The starting design is a 68-residue minibinder that lays two helices against a helical face of the target, a ComN-like post-transcriptional regulator from Alicyclobacillus.

Target sequence: MDPFQLPSIAEHKAAILDLCRAKIEEFKLLGYDQVDFDEFWSYIESKVRFGIQLHELVELILSVRITDYMNYLTVNAYRQLDGGFGEPSRS

Starting binder: PPMSPAETYERVGQLPEATERILSGLIAEEPDPEGRRALERVAEEALASLADLRREAAEDIAREARRQ

This is the structural model for those sequences.
């Protein structure tokens, strides 16, 4: 779910987005420079539950392991290929 | 774009400071003592992890400099 629908989190939106940027920079320093912000945010949203508190969202963002995130991207890519596999795409 | 060793070193130094600034602001604005304590614990662990990353990056830069 979109955590910014919760007023207690929405008032910190700029700080939360800056934390996401800091986390992505951490991944770049580890050698993973292909992390897209919007894809990373989609991953965070997939982990957000109803009633999430600010400290839980902060912990979620800062505790993302690059290996778990990369596995998510791999699984998500296979789901898209599986849905379109065997059909030519039009350019 | 590829980062030079000098760029990497500079960014390694900036990342913990930026993260600490953001977390300190969130901690200062949290009115609930239990929530504030939870944020402080998360911040401590995150900054410790970044300090380790900073140290590893410095070691990698030093090793690359010796090979060149």
């Amino acid at each position: 779910m979109d955590p910014f629908q919760l007023p207690s989190i929405a008032e910190h939106k700029a700080a939360i987005l800056d934390l996401c940027r800091a986390k992505i920079e951490e991944f770049k320093l580890l050698g993973y420079d292909q992390v897209d912000f919007d894809e990373f945010w989609s991953y965070i949203e997939s982990k957000v539950r109803f009633g999430i508190q600010l400290h839980e969202l902060v912990e979620l963002i800062l505790s993302v392991r690059i290996t778990d995130y990369m596995n998510y991207l791999t699984v998500n890519a296979y789901r898209q290929l599986d849905g379109g596999f065997g059909e030519p795409s039009r350019s | 774009p590829p980062m030079s060793p000098a760029e990497t070193y500079e960014r390694v130094g900036q990342l913990p400071e930026a993260t600490e600034r953001i977390l300190s602001g969130l901690i200062a604005e949290e009115p609930d003592p239990e929530g504030r304590r939870a944020l402080e614990r998360v911040a401590e662990e995150a900054l410790a992890s970044l300090a380790d990353l900073r140290r590893e990056a410095a070691e990698d830069i030093a090793r690359e400099a010796r090979r060149q």

Every structure and binding change here comes from computational prediction, with nothing measured at the bench.

The binder's first helix runs along the target from L29 to H12. Its contacts are mostly made by nonpolar side chains, flanked by a salt bridge from binder R11 to target E25 and a hydrogen bond from binder E29 to target H12. The second helix covers target H55, V58, E59 and L62, then reaches target E26 and L30. Each round makes swaps in the parent, the best design so far.

Round 1. Predicted affinity (L to T at position 15, L to P at 23, L to I at 39): a large decline from the parent. The variant cannot be placed reliably on the target. In the parent, binder L15 lies against target A22, E25 and E26, binder L23 against target L19 and L62, and binder L39 against target H55 and V58. A helix-breaking proline is the natural suspect, though the swaps are not separated.

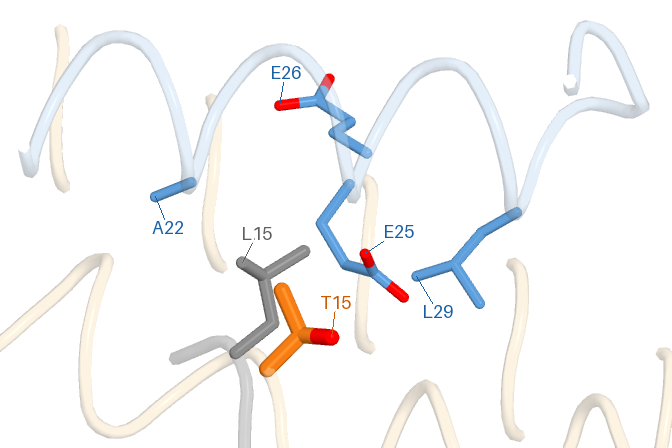
L to T at binder position 15, with the old side chain gray, the new one orange, and target A22, E25, E26 and L29 blue. Dashes in these pictures mark polar contacts in a single prediction; the text goes by what most predictions agree on, which may be fewer bonds.

Round 2. Relative to the parent, the variant with M to L at position 3 and V to Y at 42 is predicted to bind far worse. Binder position 3, in a loop, still meets target L29. Binder Y42 hydrogen-bonds to target E59 but gives up valine's contact with target V58, while binder A38 and A46 lose target H55 and L62, respectively. The ring may be too bulky to let the second helix lie close.

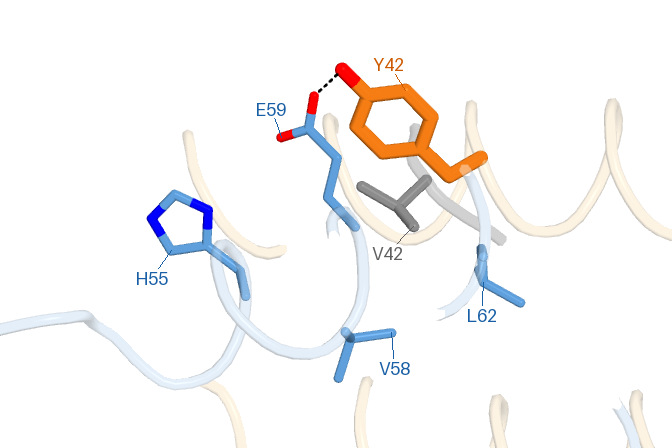
V to Y at binder position 42, with target H55, V58, E59 and L62.

Round 3. For this binder, V to F at position 12 with I to T at 22 is predicted to help binding. Both sit in the first helix. Binder V12 reaches only target L29, whereas F12 also reaches target L30. The smaller binder T22 keeps target A15 and L19 and lets go of D18. Covering more leucine surface could explain the gain, but neither swap is tested alone. Both carry forward.

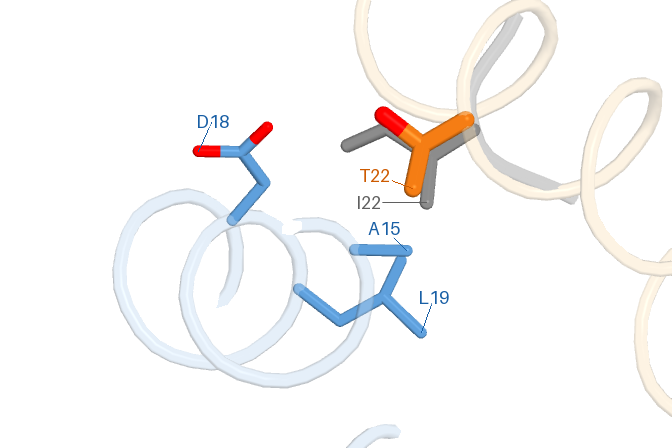
I to T at binder position 22, beside target A15, D18 and L19.

Round 4. Change: L to I at position 15 and E to I at 30. Expected hold on the target: looser. Binder I30, in the loop between the helices, turns a glancing contact with target L54 into a fuller one. Binder I15 keeps target E25 but trades A22 and E26 for L29. Isoleucine branches closer to the backbone than leucine and may fit this spot less well.

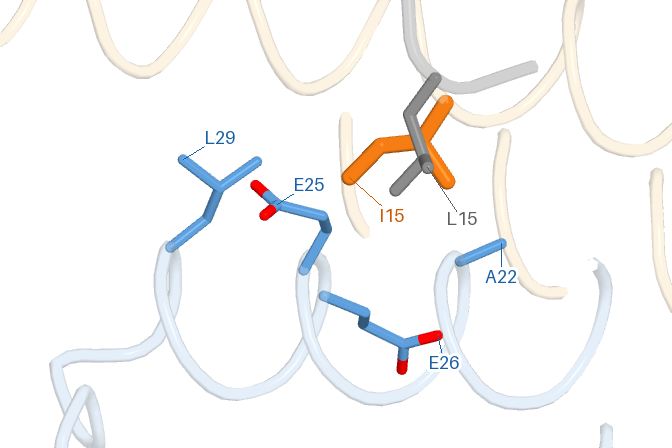
L to I at binder position 15, with target A22, E25, E26 and L29.

Round 5. The variant carries F to Y at position 12 and A to S at 46; modelled affinity decreases relative to the parent. Binder Y12 hydrogen-bonds to the backbone of target L29 but loses target L30. Binder S46 only grazes target L62, where alanine sits snugly, although binder V42 now reaches that leucine. The added hydroxyls seem a poor exchange for the nonpolar contact lost.

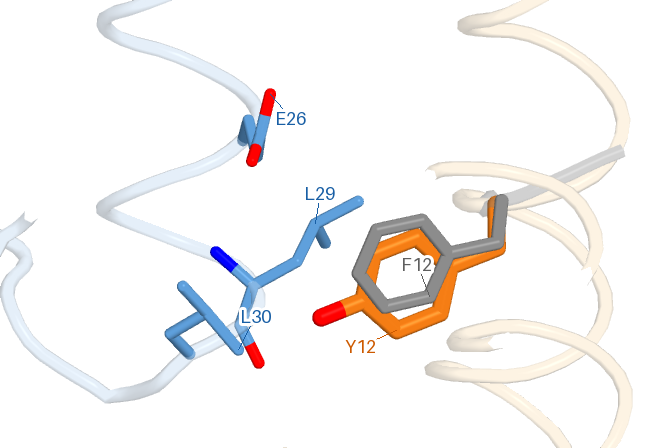
F to Y at binder position 12, near target E26, L29 and L30.

Round 6. Swapping L to Y at both positions 23 and 50 is expected to strongly disfavor complex formation. Binder Y23 retains target L19 and L62, and binder Y50 stays against target E26 and adds a hydrogen bond to it. These contacts do not explain the drop. One possibility is that a large ring with a polar tip is awkward to bury between the target leucines.

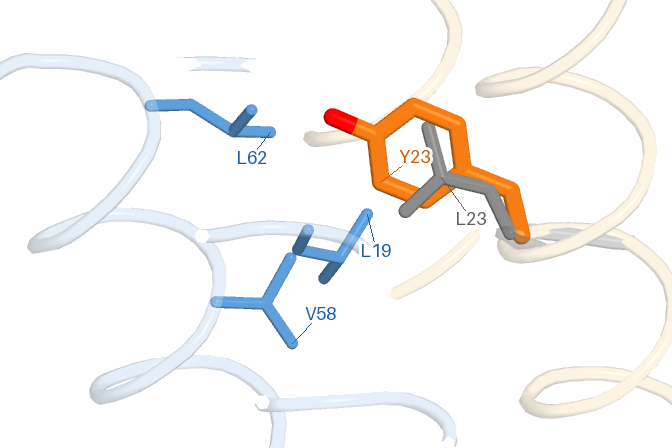
L to Y at binder position 23, with target L19, V58 and L62.

Round 7. Predicted affinity (F to Y at position 12, E to V at 29, L to F at 50): a decline from the parent. Binder Y12 again exchanges target L30 for a hydrogen bond to the backbone of target L29. Binder V29 cannot keep glutamate's hydrogen bond to target H12 and scarcely reaches it. Binder F50 stays against target E26. The losses at binder positions 12 and 29 could each contribute.

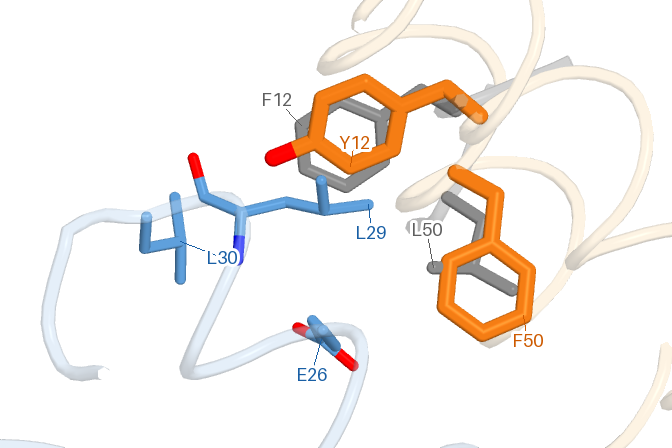
F to Y at binder position 12 and L to F at 50, with target E26, L29 and L30.

Round 8. Relative to the parent, the variant with F to L at position 12 and E to A at 20 is predicted to bind about the same. Binder L12 keeps target L29 and loses L30, while binder position 20 has no lasting target contact either way. Reaching target L30 therefore seems dispensable, and any cost of tyrosine at position 12 may owe more to its hydroxyl. The parent keeps F12 and E20.

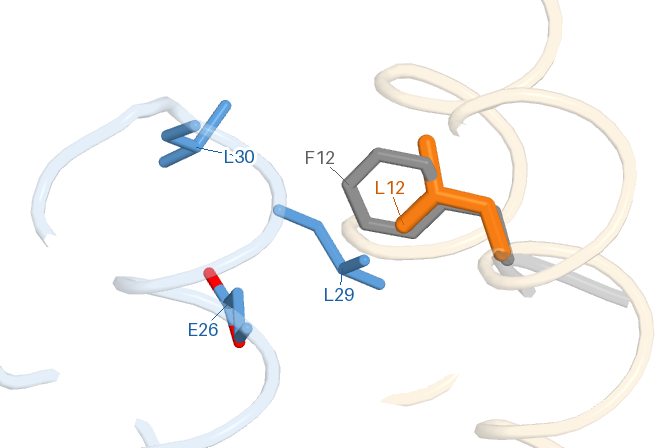
F to L at binder position 12, beside target E26, L29 and L30.

Round 9. For this binder, P to G at position 1 with E to D at 45 is predicted to help binding. Binder position 1 makes no stable target contact before or after. Binder E45, in the second helix, holds its negative charge near target E59, and the shorter aspartate no longer does. Reduced repulsion is a plausible reason, though the terminal swap may contribute. Both enter the parent.

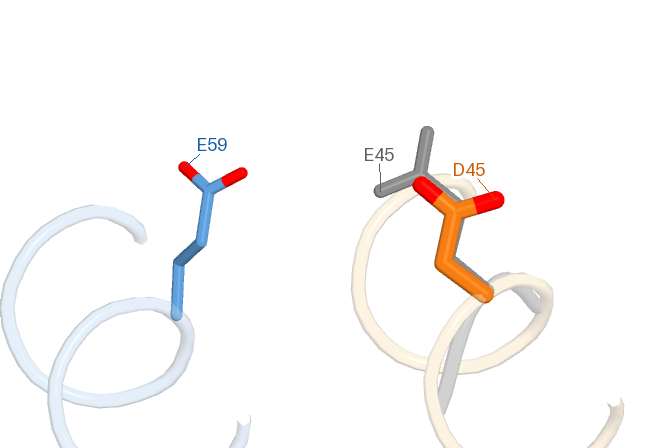
E to D at binder position 45, with target E59.

Round 10. Change: V to D at position 42 and A to R at 46. Expected hold on the target: much looser. Binder D42 loses target V58 and puts an acid beside target E59. Binder R46 keeps target L62 and forms a salt bridge with target E26, but also approaches the positive target K23. Like charges and lost nonpolar contact appear to outweigh the new pairing.

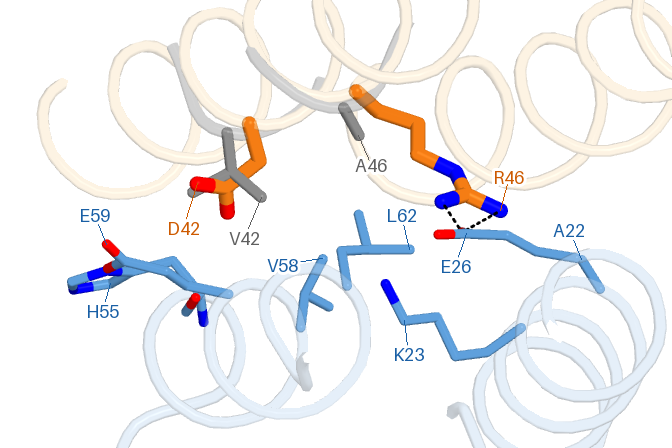
V to D at binder position 42 and A to R at 46, with target K23, E26, V58, E59 and L62.

Round 11. The variant carries L to F at position 39 and L to Y at 53; modelled affinity decreases relative to the parent. Binder F39 keeps target H55 and V58 and adds L54. Farther along the second helix, binder Y53 meets target E26 and L30, as leucine does. No lost contact accounts for the result; the rigid rings may simply fit less comfortably.

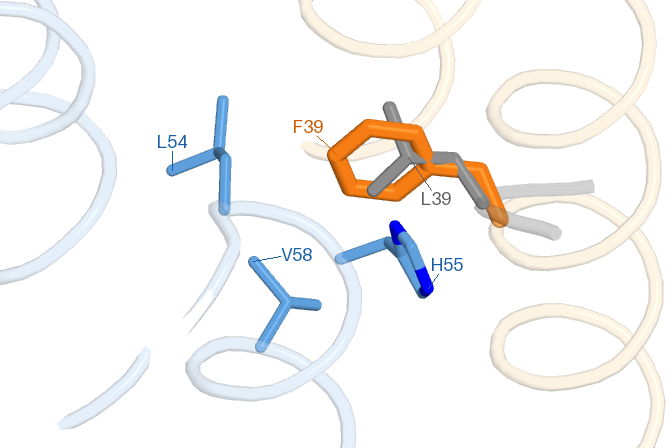
L to F at binder position 39, beside target L54, H55 and V58.

Round 12. Swapping L to Q at position 39 and L to I at 53 is expected to strongly disfavor complex formation. No trustworthy bound arrangement emerges, so the new contacts are unknown. Glutamine puts a polar amide where binder L39 covers target H55 and V58, and isoleucine reshapes the side chain facing target E26 and L30. Either could be responsible.

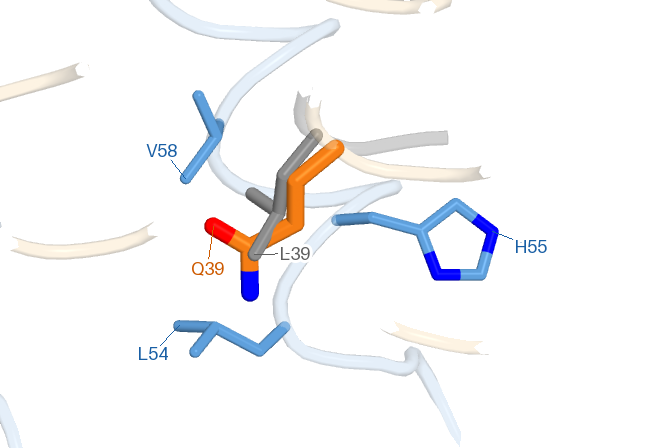
L to Q at binder position 39, with target L54, H55 and V58.

Round 13. Predicted affinity (R to W at position 11, L to Y at 26): a steep decline from the parent. The binder's placement is again uncertain. Tryptophan cannot reproduce the salt bridge from binder R11 to target E25, and tyrosine may crowd the place where binder L26 meets target H12 and A15. Both explanations are inferred from the parent's structure.

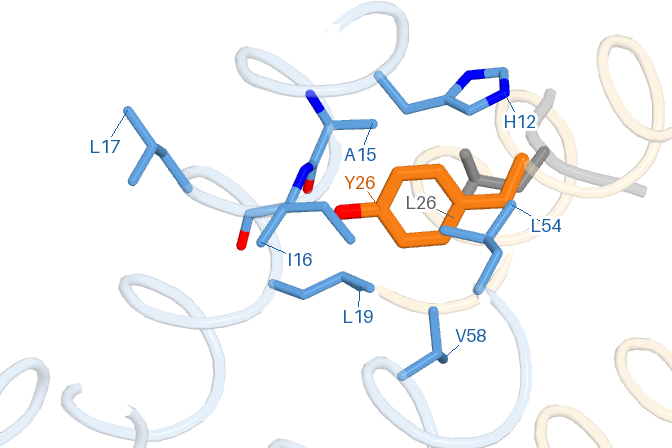
L to Y at binder position 26, overlaid on the parent's pose, with target residues including H12, A15, I16 and L19.

Round 14. Relative to the parent, the variant with F to L at position 12, E to N at 29 and V to K at 42 is predicted to bind far worse. Binder L12 loses target L30, which seems tolerable from round 8. Binder N29 touches target H12 without the hydrogen bond. Binder K42 leaves target V58, lies along target E59, L62 and S63, and hydrogen-bonds to the serine. Elsewhere, binder L26 gains target I16 and V58, and binder E30 replaces binder A38 against target H55. The swaps at 29 and 42 are the likelier causes, perhaps by shifting how the helices sit.

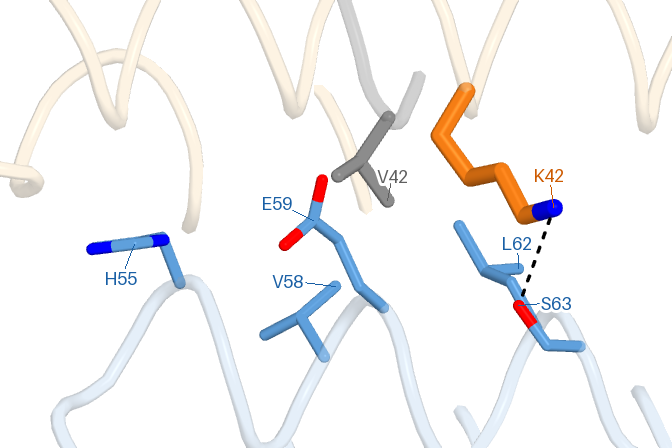
V to K at binder position 42, with target H55, V58, E59, L62 and S63.

Round 15. For this binder, combining T to I at position 8, V to I at 42 and A to Q at 46 is predicted to help binding. Binder position 8 only brushes target L29 either way. Binder I42 keeps target E59 and exchanges V58 for H55. Binder Q46 retains target L62 and hydrogen-bonds to target E26, reaching the same acid as arginine in round 10 without bringing a charge near target K23. Binder R41 gains a salt bridge to target E59, and target K28 now touches binder M3 and lies near the like-charged binder R11. Adding polar contacts while keeping position 42 aliphatic may explain the gain. All three swaps carry forward, with the credit unresolved.

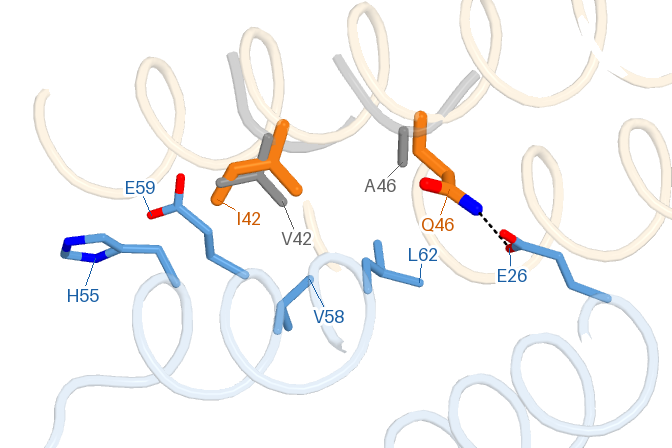
V to I at binder position 42 and A to Q at 46, with target E26, H55, V58, E59 and L62.

Round 16. Change: G to E at position 35, R to E at 41 and L to M at 50. Expected hold on the target: much looser. Binder G35, early in the second helix, hardly meets target H55, whereas E35 hydrogen-bonds to that histidine and to the backbone of target L54 and H55. However, binder E41 loses the salt bridge to target E59, and binder M50 only skims target E26. Binder E29 also loses its hydrogen bond to target H12, and binder M3 and R11 part from target K28. The new bonds apparently cannot repay these scattered losses.

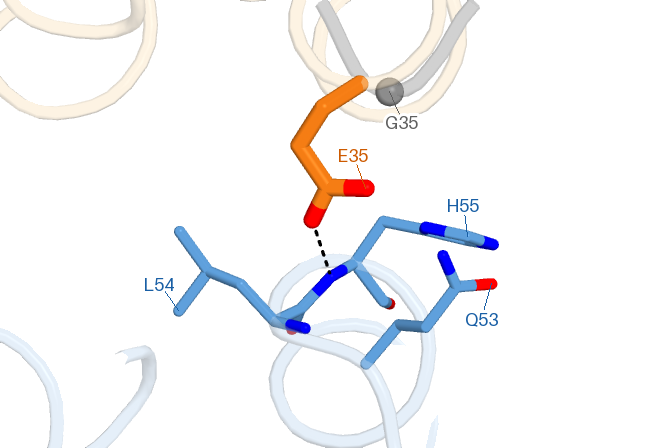
G to E at binder position 35, beside target Q53, L54 and H55.

Round 17. The variant carries A to K at position 43 and I to V at 61; modelled affinity increases relative to the parent. Both lie in the second helix, with no persistent target contact before or after. The salt bridge from binder R41 to target E59 disappears, suggesting it is not essential. The contacts leave this gain unexplained. Both swaps are kept.

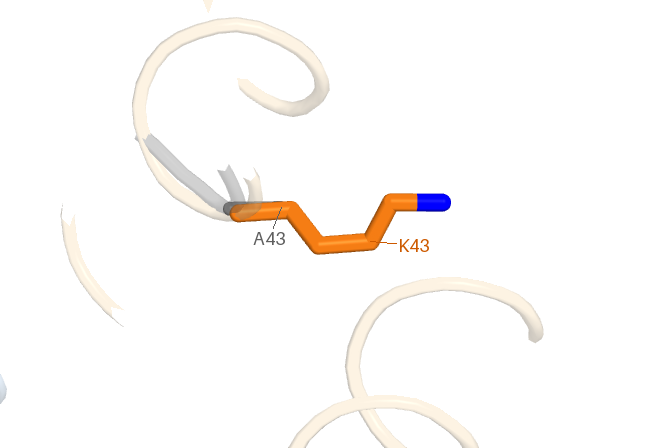
A to K at binder position 43, with no target residue near enough to draw.

The round 17 design is the best overall, combining the swaps from rounds 3, 9, 15 and 17. It is predicted to bind far better than the start, through a confidently modelled interface.

Final binder: GPMSPAEIYERFGQLPEATERTLSGLIAEEPDPEGRRALERIKEDQLASLADLRREAAEDVAREARRQ

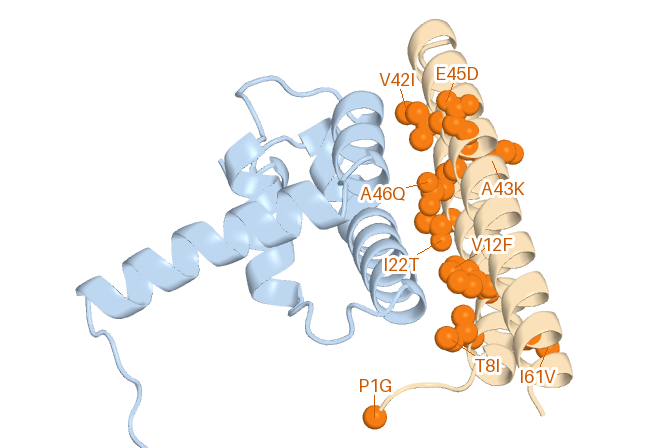
The whole final complex, with the target pale blue, the binder pale orange, and side chains that differ from the start as orange spheres.

Against this target, the predictions favor a core of binder leucines at 15, 23, 26, 39, 50 and 53, covering target A15, L19, A22, E26, L30, V58 and L62. Binder position 12 suits a nonpolar side chain, F or L, against target L29. Position 42 suits a compact aliphatic one, V or I, and threonine is accommodated at 22. The favored design also pairs binder R11 with target E25, binder E29 with target H12, and the neutral binder Q46 with target E26.

The predictions argue against acids close to target E59, positive charge near target K23, proline within an interface helix, and rings or polar groups in place of the core leucines. Even isoleucine is not a safe substitute for those leucines, and a new hydrogen bond seems most useful when the surrounding nonpolar fit survives. Because the swaps come in groups, each of these preferences remains an inference.